# Tuning a nanobody against a bacterial phosphatase

The target is a protein-tyrosine phosphatase family protein from an unclassified Shimia, possibly just one domain of it: MTQEFKIYPCAVSDGQLALSPAPGAARPLAEALEAISNWGAQHVVSLTEESEMMALGMQSLGDGLTRLGIHWIHVPIADFDIPNAAQTERWAVIEAQLLQALKAGERVLVHCRGGCGRSGMMVLKLMMAVGEAPEGALARLRAIRRCAVETDAQMSWATGGLIQTV

The starting binder is a 115-residue nanobody: QVQLVESGGGLVQAGGSLRLSCAASGFTVSAENMYWYRQAPGKEREWVAAIGAFKDKKEYADSVKGRFTISRDNAKNTVYLQMNSLKPEDTAVYYCYVAGGDEYWGQGTQVTVSA

Folding the sequences together gives this model.
Amino acid sequence: MTQEFKIYPCAVSDGQLALSPAPGAARPLAEALEAISNWGAQHVVSLTEESEMMALGMQSLGDGLTRLGIHWIHVPIADFDIPNAAQTERWAVIEAQLLQALKAGERVLVHCRGGCGRSGMMVLKLMMAVGEAPEGALARLRAIRRCAVETDAQMSWATGGLIQTV
Amino acid sequence: QVQLVESGGGLVQAGGSLRLSCAASGFTVSAENMYWYRQAPGKEREWVAAIGAFKDKKEYADSVKGRFTISRDNAKNTVYLQMNSLKPEDTAVYYCYVAGGDEYWGQGTQVTVSA
Repeated sequence: MTQEFKIYPCAVSDGQLALSPAPGAARPLAEALEAISNWGAQHVVSLTEESEMMALGMQSLGDGLTRLGIHWIHVPIADFDIPNAAQTERWAVIEAQLLQALKAGERVLVHCRGGCGRSGMMVLKLMMAVGEAPEGALARLRAIRRCAVETDAQMSWATGGLIQTV
Repeated sequence: QVQLVESGGGLVQAGGSLRLSCAASGFTVSAENMYWYRQAPGKEREWVAAIGAFKDKKEYADSVKGRFTISRDNAKNTVYLQMNSLKPEDTAVYYCYVAGGDEYWGQGTQVTVSA
């Protein structure tokens, strides 16, 4: 079965912040690019590793987004994992840029393979960075995408340990 | 057309073992990240384990690490959850889950662990 490519948006600051599965994984990449453009994304953050993207046939995602005038940011994180120290430092710079974009009313899409763990982690981090309380942000995010934030380590990284894992 | 059917639940004493099965149809289990969730009475549904489509990477909630093992049999299009050293706290309805563009859940299988 070929599943539809879906974007799961939530209102954050003055803009929209969304998760999705990997563009091109279930449907042809061109269809996913059209959906991203029609949704009005200004920024797309890809969290899939380069080898994952090659295996999924997504090698041209960045070029495709660029041709559509969409800013592409690639922050590869291993599946089920958290950013390492260098990735965390890099994310702080990216986070500041995305917060400004959201304040300006822009639309930001964050994807990994499933649109669940890695994407949920980074989206929760952004929601907290705009000042949302951790428990409320998580509940709101999971009302939109139930699988958002998978592992205990991902929860701890996103919230700075403010949500206790069981 | 996507269907997930769980089986293998039941009543077991603490310290015992069960193996859950999730028979999938409408897609190929090796092509998707596959998940087990559980929901205890009065609690929210929680993630338990996952097996990744890429390199079969397996990951578990801290509460079950070392006791539960996820696996798949591609020939049977089936995902398993082997549950060892069961505790009363593991009592829940266990759900198989896949998240493509849409979310698909099985109907669940009850696991009850008596003291």

Residues are numbered sequentially along each chain, not by an antibody scheme. No experiment stands behind what follows: the structures and the binding outcomes are all predictions.

The site is mostly loops. The nanobody's CDR3 lies against the target's N-terminal residues and its R145–C147 stretch. CDR1 reaches target M1, D79 and E150, while CDR2 covers target F80 and the helix around S51 and A55. Framework residues also join in, near target R146 and E150–D152. Each mutant is made from the current lead, the best design so far, and compared with it.

## 1. Is Y to G at position 104 harmful or helpful to the complex?

Harmful, the prediction says. Y104 in CDR3 rests against target M1 and Q3, and the glycine mutant has no dependable docked structure. Removing the ring probably both strips away contact surface and makes the loop floppier.

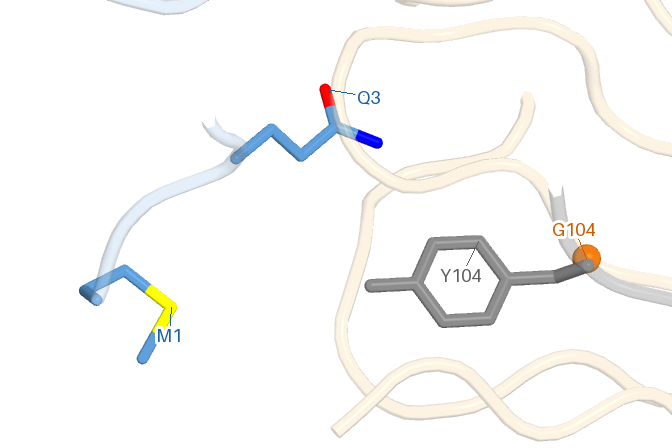
Y to G at position 104 beside target M1 and Q3, with the old side chain gray, the new one orange and target residues blue. Throughout, dashed lines are the polar contacts of just the one model drawn; the text counts only contacts that most of the models share.

## 2. Would you expect G to A at position 52, with E to Q at position 103, to loosen the binder's hold?

Yes, the predicted hold is far looser. G52 in CDR2 grazes target F80, while E103 in CDR3 forms a salt bridge with target R145 and a hydrogen bond to the backbone of target R146. The mutant cannot be placed reliably. Losing the charge could be responsible, but so could crowding from the new methyl group.

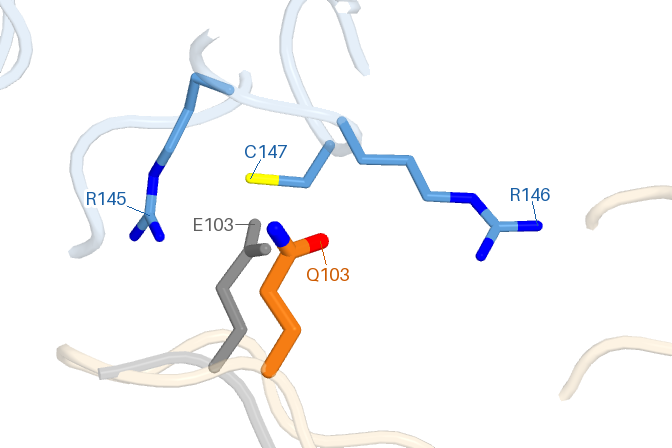
E to Q at position 103, with target R145, R146 and C147.

## 3. If G to F at position 100 were the only difference, would binding remain the same?

No, it is predicted to decrease. The backbone of G100 in CDR3 hydrogen-bonds to target Q3 and R145. Phenylalanine gives up those bonds to lean on target M1 and Q3, and framework D62 loses touch with target D152. The ring seems to hold the loop away from its backbone partners.

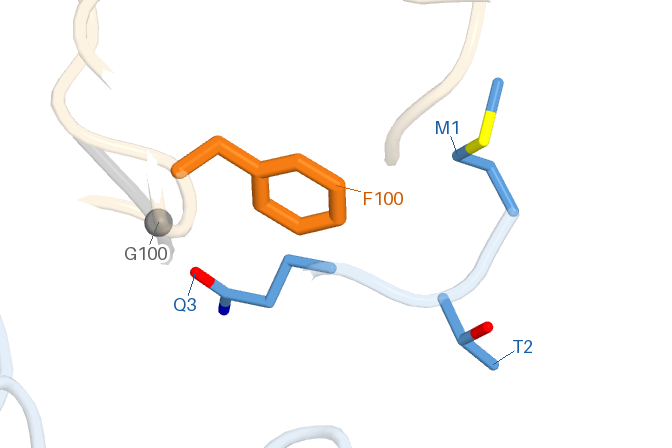
G to F at position 100, with target M1, T2 and Q3.

## 4. Does the mutant with Y to R at position 35 and K to R at position 55 bind less well than the current lead?

No, it is predicted to bind better, and it becomes the lead. In CDR1, Y35 hydrogen-bonds to target E150, and arginine turns that into a salt bridge while still lying against the glutamate. In CDR2, K55 has no lasting contact and R55 only brushes target S51. Binder N33 and A53 also pick up contacts with target F80 and R113, respectively. The charge pair is the likelier cause, though this mutant alone cannot separate the changes.

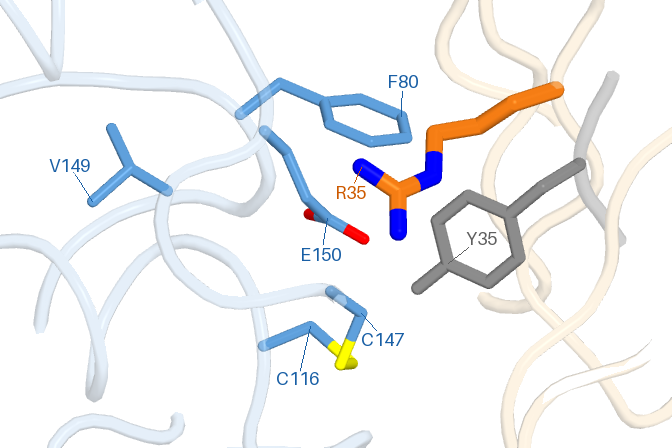
Y to R at position 35, with target F80, C116, C147, V149 and E150.

## 5. Are K to R at position 57 and Y to N at position 97 together harmful or helpful?

Very harmful in the model, which finds no convincing complex. K57 in CDR2 hydrogen-bonds to the backbone of target D79, lies against target F80 and pairs with target D81. Y97 in CDR3 covers target C147. Arginine keeps the charge but alters the geometry, and asparagine removes an aromatic face, so either could be at fault.

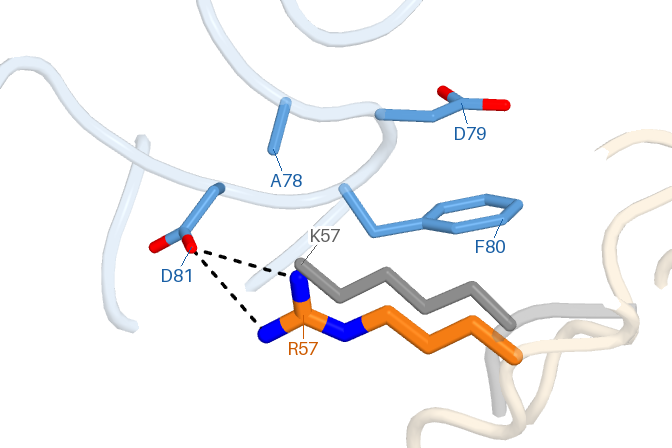
K to R at position 57, with target A78, D79, F80 and D81.

## 6. Would you expect A to G at position 99 to loosen the hold?

Yes, the computed hold loosens. A99 in CDR3 sits against target C147, whereas glycine only skims target C116, R145 and C147. Binder G101 also loses its backbone hydrogen bond to target Y8. The methyl group may both fill a small space and steady the loop.

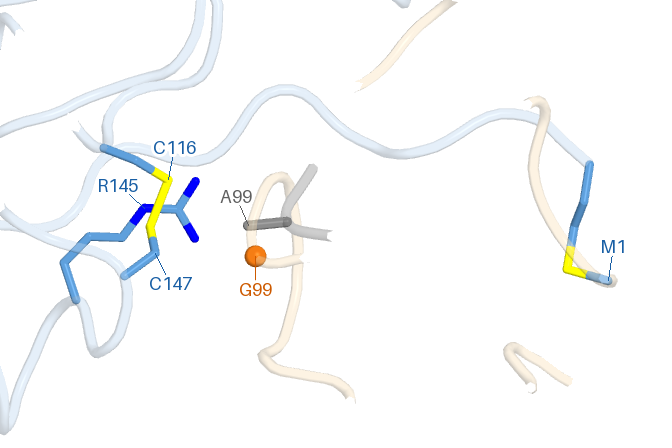
A to G at position 99, with target M1, C116, R145 and C147.

## 7. If R to Y at position 35 were the only difference, would binding remain the same?

No, predicted binding drops. This restores the original tyrosine while keeping R55, and the salt bridge to target E150 reverts to a hydrogen bond. Arginine at 35 therefore contributes in its own right, most likely by complementing the glutamate's charge. It stays.

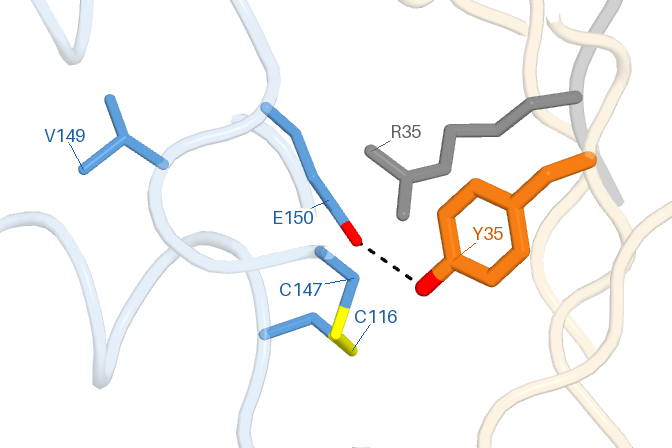
R to Y at position 35, with target C116, C147, V149 and E150.

## 8. Does the mutant with F to D at position 54 and G to L at position 101 bind less well?

Yes, far less well by prediction, and its placement is uncertain. F54 in CDR2 lies across target S51, E52 and A55, so aspartate removes a ring and may bring a negative charge near a glutamate. G101 in CDR3 makes backbone hydrogen bonds to target Y8 and R145, which leucine's bulk might disturb. The two effects cannot be untangled here.

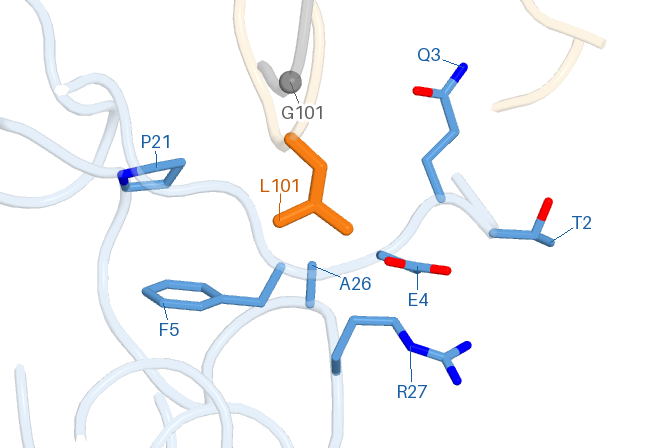
G to L at position 101, with target residues including Q3, E4, F5 and P21.

## 9. Is A to P at position 53 harmful or helpful?

It is predicted to be very harmful. A53 in CDR2 touches target R113, and with proline no trustworthy binding arrangement emerges. Proline restricts the backbone and lacks an amide hydrogen, so it may distort the loop that presents binder F54.

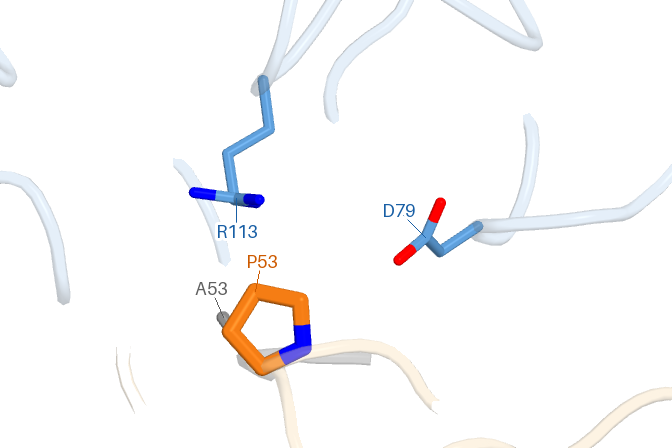
A to P at position 53, with target D79 and R113.

## 10. Would you expect N to I at position 33 to loosen the hold?

Yes, the modelled hold loosens sharply, leaving no clear docking. N33 in CDR1 hydrogen-bonds to target D79 and nestles against target F80. Isoleucine might suit the phenylalanine, but its side chain cannot donate a hydrogen bond, which probably leaves the aspartate short of a partner.

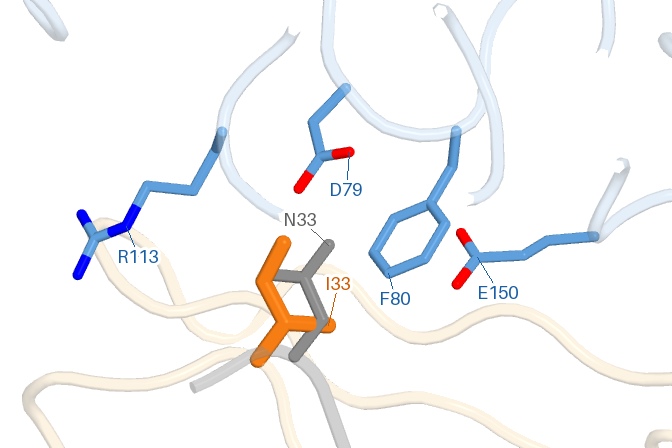
N to I at position 33, with target D79, F80, R113 and E150.

## 11. If Y to Q at position 97 and D to Q at position 102 were the only differences, would binding remain the same?

No, it is expected to fall steeply, and the complex cannot be modelled with assurance. Y97 covers target C147, while its CDR3 neighbor D102 has no persistent contact in this lead. Suspicion falls on the lost ring, as in mutant 5, but neither mutant changes position 97 alone.

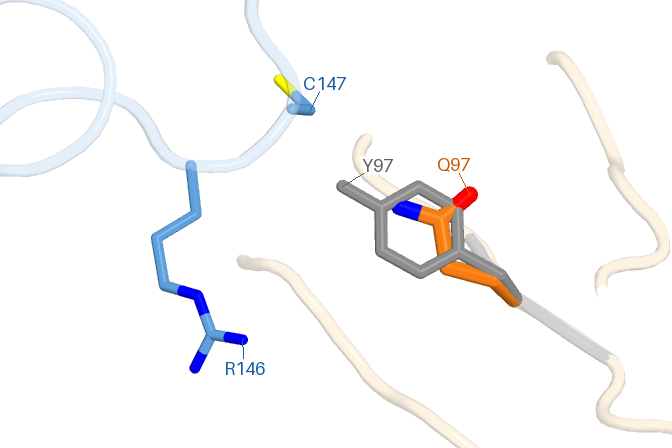
Y to Q at position 97, overlaid on the earlier design's pose, with target R146 and C147.

## 12. Does the mutant with F to W at position 54 bind less well than the current lead?

No, it is predicted to bind far better, and it takes over as lead. Tryptophan meets the same target residues as phenylalanine, S51, E52 and A55, and its broader ring plausibly covers that helical patch more fully. Contacts shift elsewhere too: binder R35 reaches target C116 and framework R45 hydrogen-bonds with target R146, while binder A53 leaves target R113.

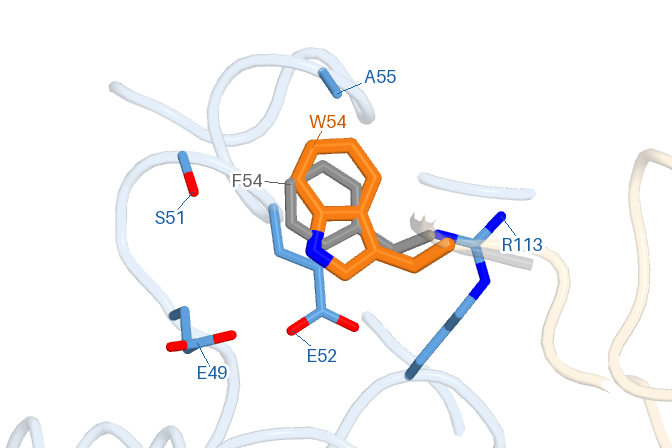
F to W at position 54, with target E49, S51, E52, A55 and R113.

## 13. Is Y to F at position 97 harmful or helpful?

Helpful, by the computation, so this is the new lead. Both rings rest on target C147, and the contacts do not explain the gain. One possibility is that this spot prefers a nonpolar face, which would also fit the poor showing of the mutants carrying asparagine or glutamine here.

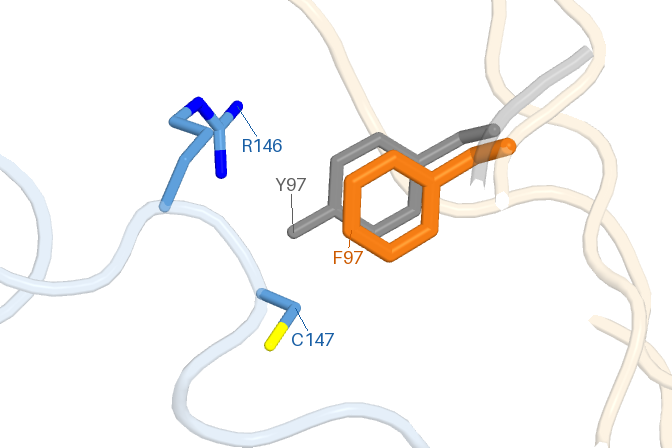
Y to F at position 97, with target R146 and C147.

## 14. Would you expect G to S at position 101 to loosen the hold?

No, the predicted hold is about the same, and the lead keeps its glycine. Serine preserves the backbone hydrogen bonds to target Y8 and R145, adds bonds to target Q3 and E4, and touches target K6. Meanwhile binder R35 loses target C116. A small side chain seems to fit, but extra contacts need not mean a better design.

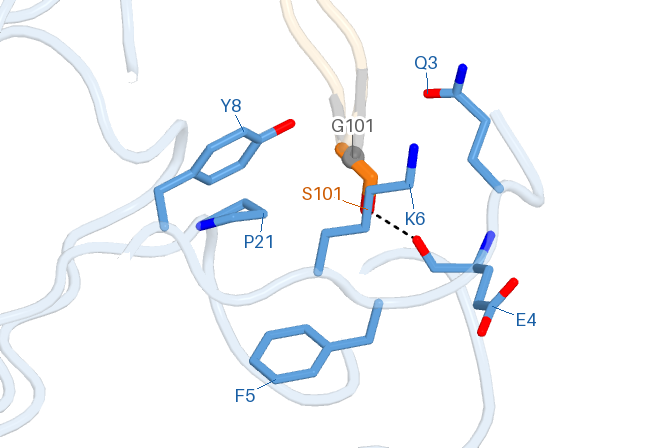
G to S at position 101, with target Q3, E4, F5, K6, Y8 and P21.

## 15. If E to Y at position 32 and G to M at position 101 were the only differences, would binding remain the same?

No, the prediction is a large decrease. In CDR1, tyrosine still touches target M1 but loses the hydrogen bond that E32 makes to its backbone. Methionine keeps the backbone bonds to target Y8 and R145 and presses against target Q3 and K6. Binder A31 and R45 lose their bonds to target R113 and R146, suggesting a shifted fit that either change could cause.

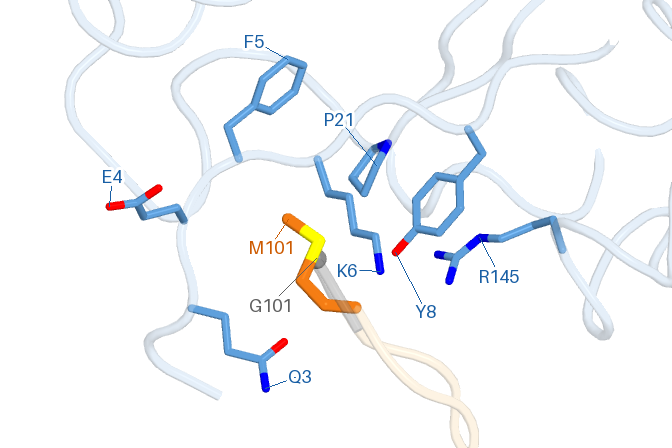
G to M at position 101, with target residues including Q3, K6, Y8 and R145.

## 16. Does the mutant with F to R at position 27 bind less well?

Yes, predicted binding is far weaker, with no well-defined complex. F27 in CDR1 lies against target M1, where a charged side chain is a poor substitute for a greasy ring. This position often supports the shape of CDR1, so the loop itself may also suffer.

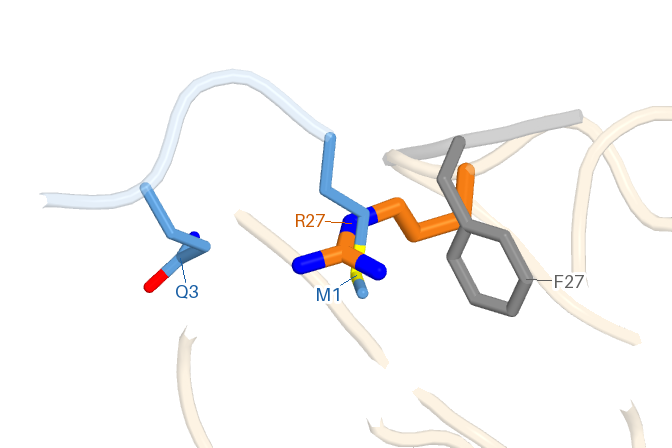
F to R at position 27, overlaid on the earlier design's pose, with target M1 and Q3.

## 17. Are V to I at position 98 and G to V at position 101 together harmful or helpful?

The model finds them very harmful. V98 in CDR3 sits against target M1, which isoleucine only grazes. Valine at 101 contacts target Q3, E4 and K6 and keeps the backbone bond to target Y8, but loses the one to target R145. Binder D102 also loses its salt bridge to target K6. Added bulk may displace the loop, though neither change is tested alone.

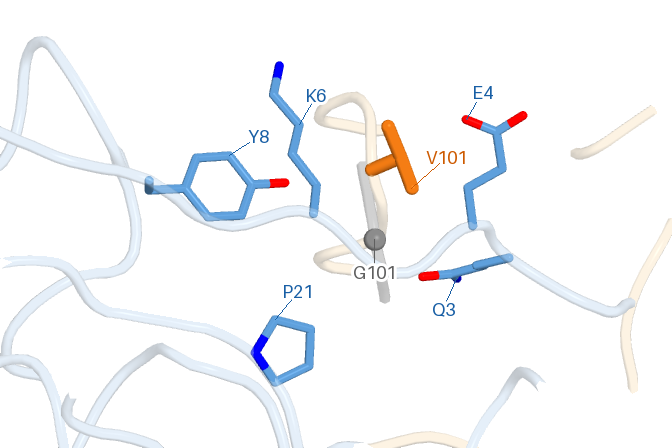
G to V at position 101, with target Q3, E4, K6, Y8 and P21.

## 18. Would you expect E to S at position 32, with D to I at position 102, to loosen the hold?

Yes, it is predicted to loosen greatly, and the binder has no reliable placement. E32 touches target M1 and hydrogen-bonds to its backbone, and in this lead D102 pairs with target K6. Serine may be too short for the first job and isoleucine lacks the charge for the second, so the blame could lie with either.

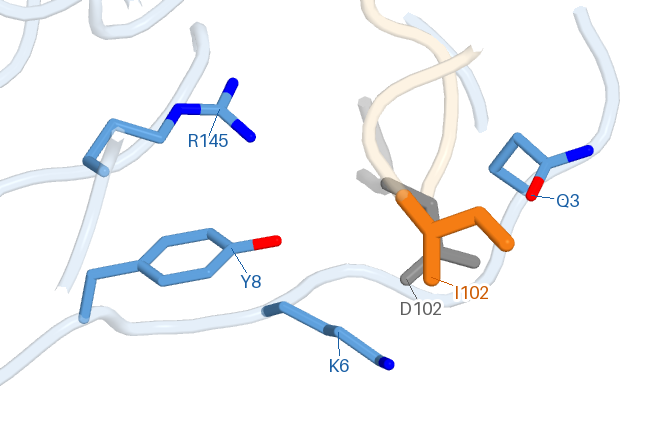
D to I at position 102, overlaid on the earlier design's pose, with target Q3, K6, Y8 and R145.

## The resulting design

The best design overall is mutant 13: QVQLVESGGGLVQAGGSLRLSCAASGFTVSAENMRWYRQAPGKEREWVAAIGAWRDKKEYADSVKGRFTISRDNAKNTVYLQMNSLKPEDTAVYYCFVAGGDEYWGQGTQVTVSA

It carries Y to R at position 35, F to W at position 54, K to R at position 55 and Y to F at position 97. It is predicted to bind far better than the start, with a confidently modelled interface.

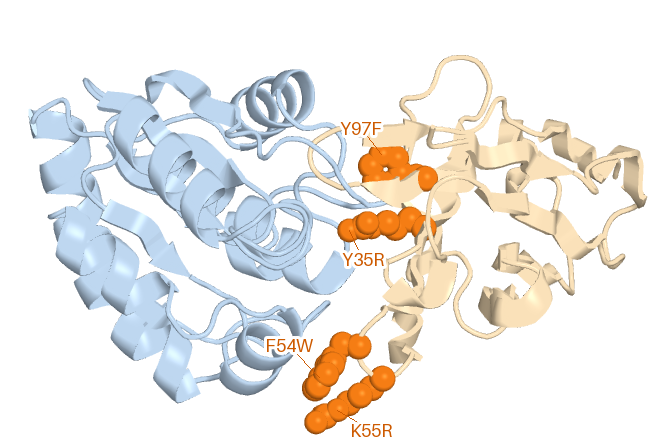
The whole final complex, with the target pale blue, the binder pale orange and side chains that differ from the start as orange spheres.

## What this target wants

The predictions favor a broad aromatic at binder position 54 over the target's S51–A55 helix, a positive charge at 35 facing target E150, and a nonpolar ring at 97 on target C147. They also favor keeping the hydrogen-bonding N33 beside target D79, and the rings of F27 and Y104 around target M1.

In the middle of CDR3, small residues do best: alanine at 99, glycine at 100, and glycine or serine at 101, where the backbone bonds to the target. Binder E32, K57, D102 and E103 make polar contacts that look worth preserving, although each was changed only alongside another residue.

The predictions argue against proline at 53, a hydrophobic replacement at 33, a positive charge at 27 and bulk at 100. With less certainty, because those changes came in pairs, they also discourage large side chains at 101 and polar replacements for the rings at 54 and 97.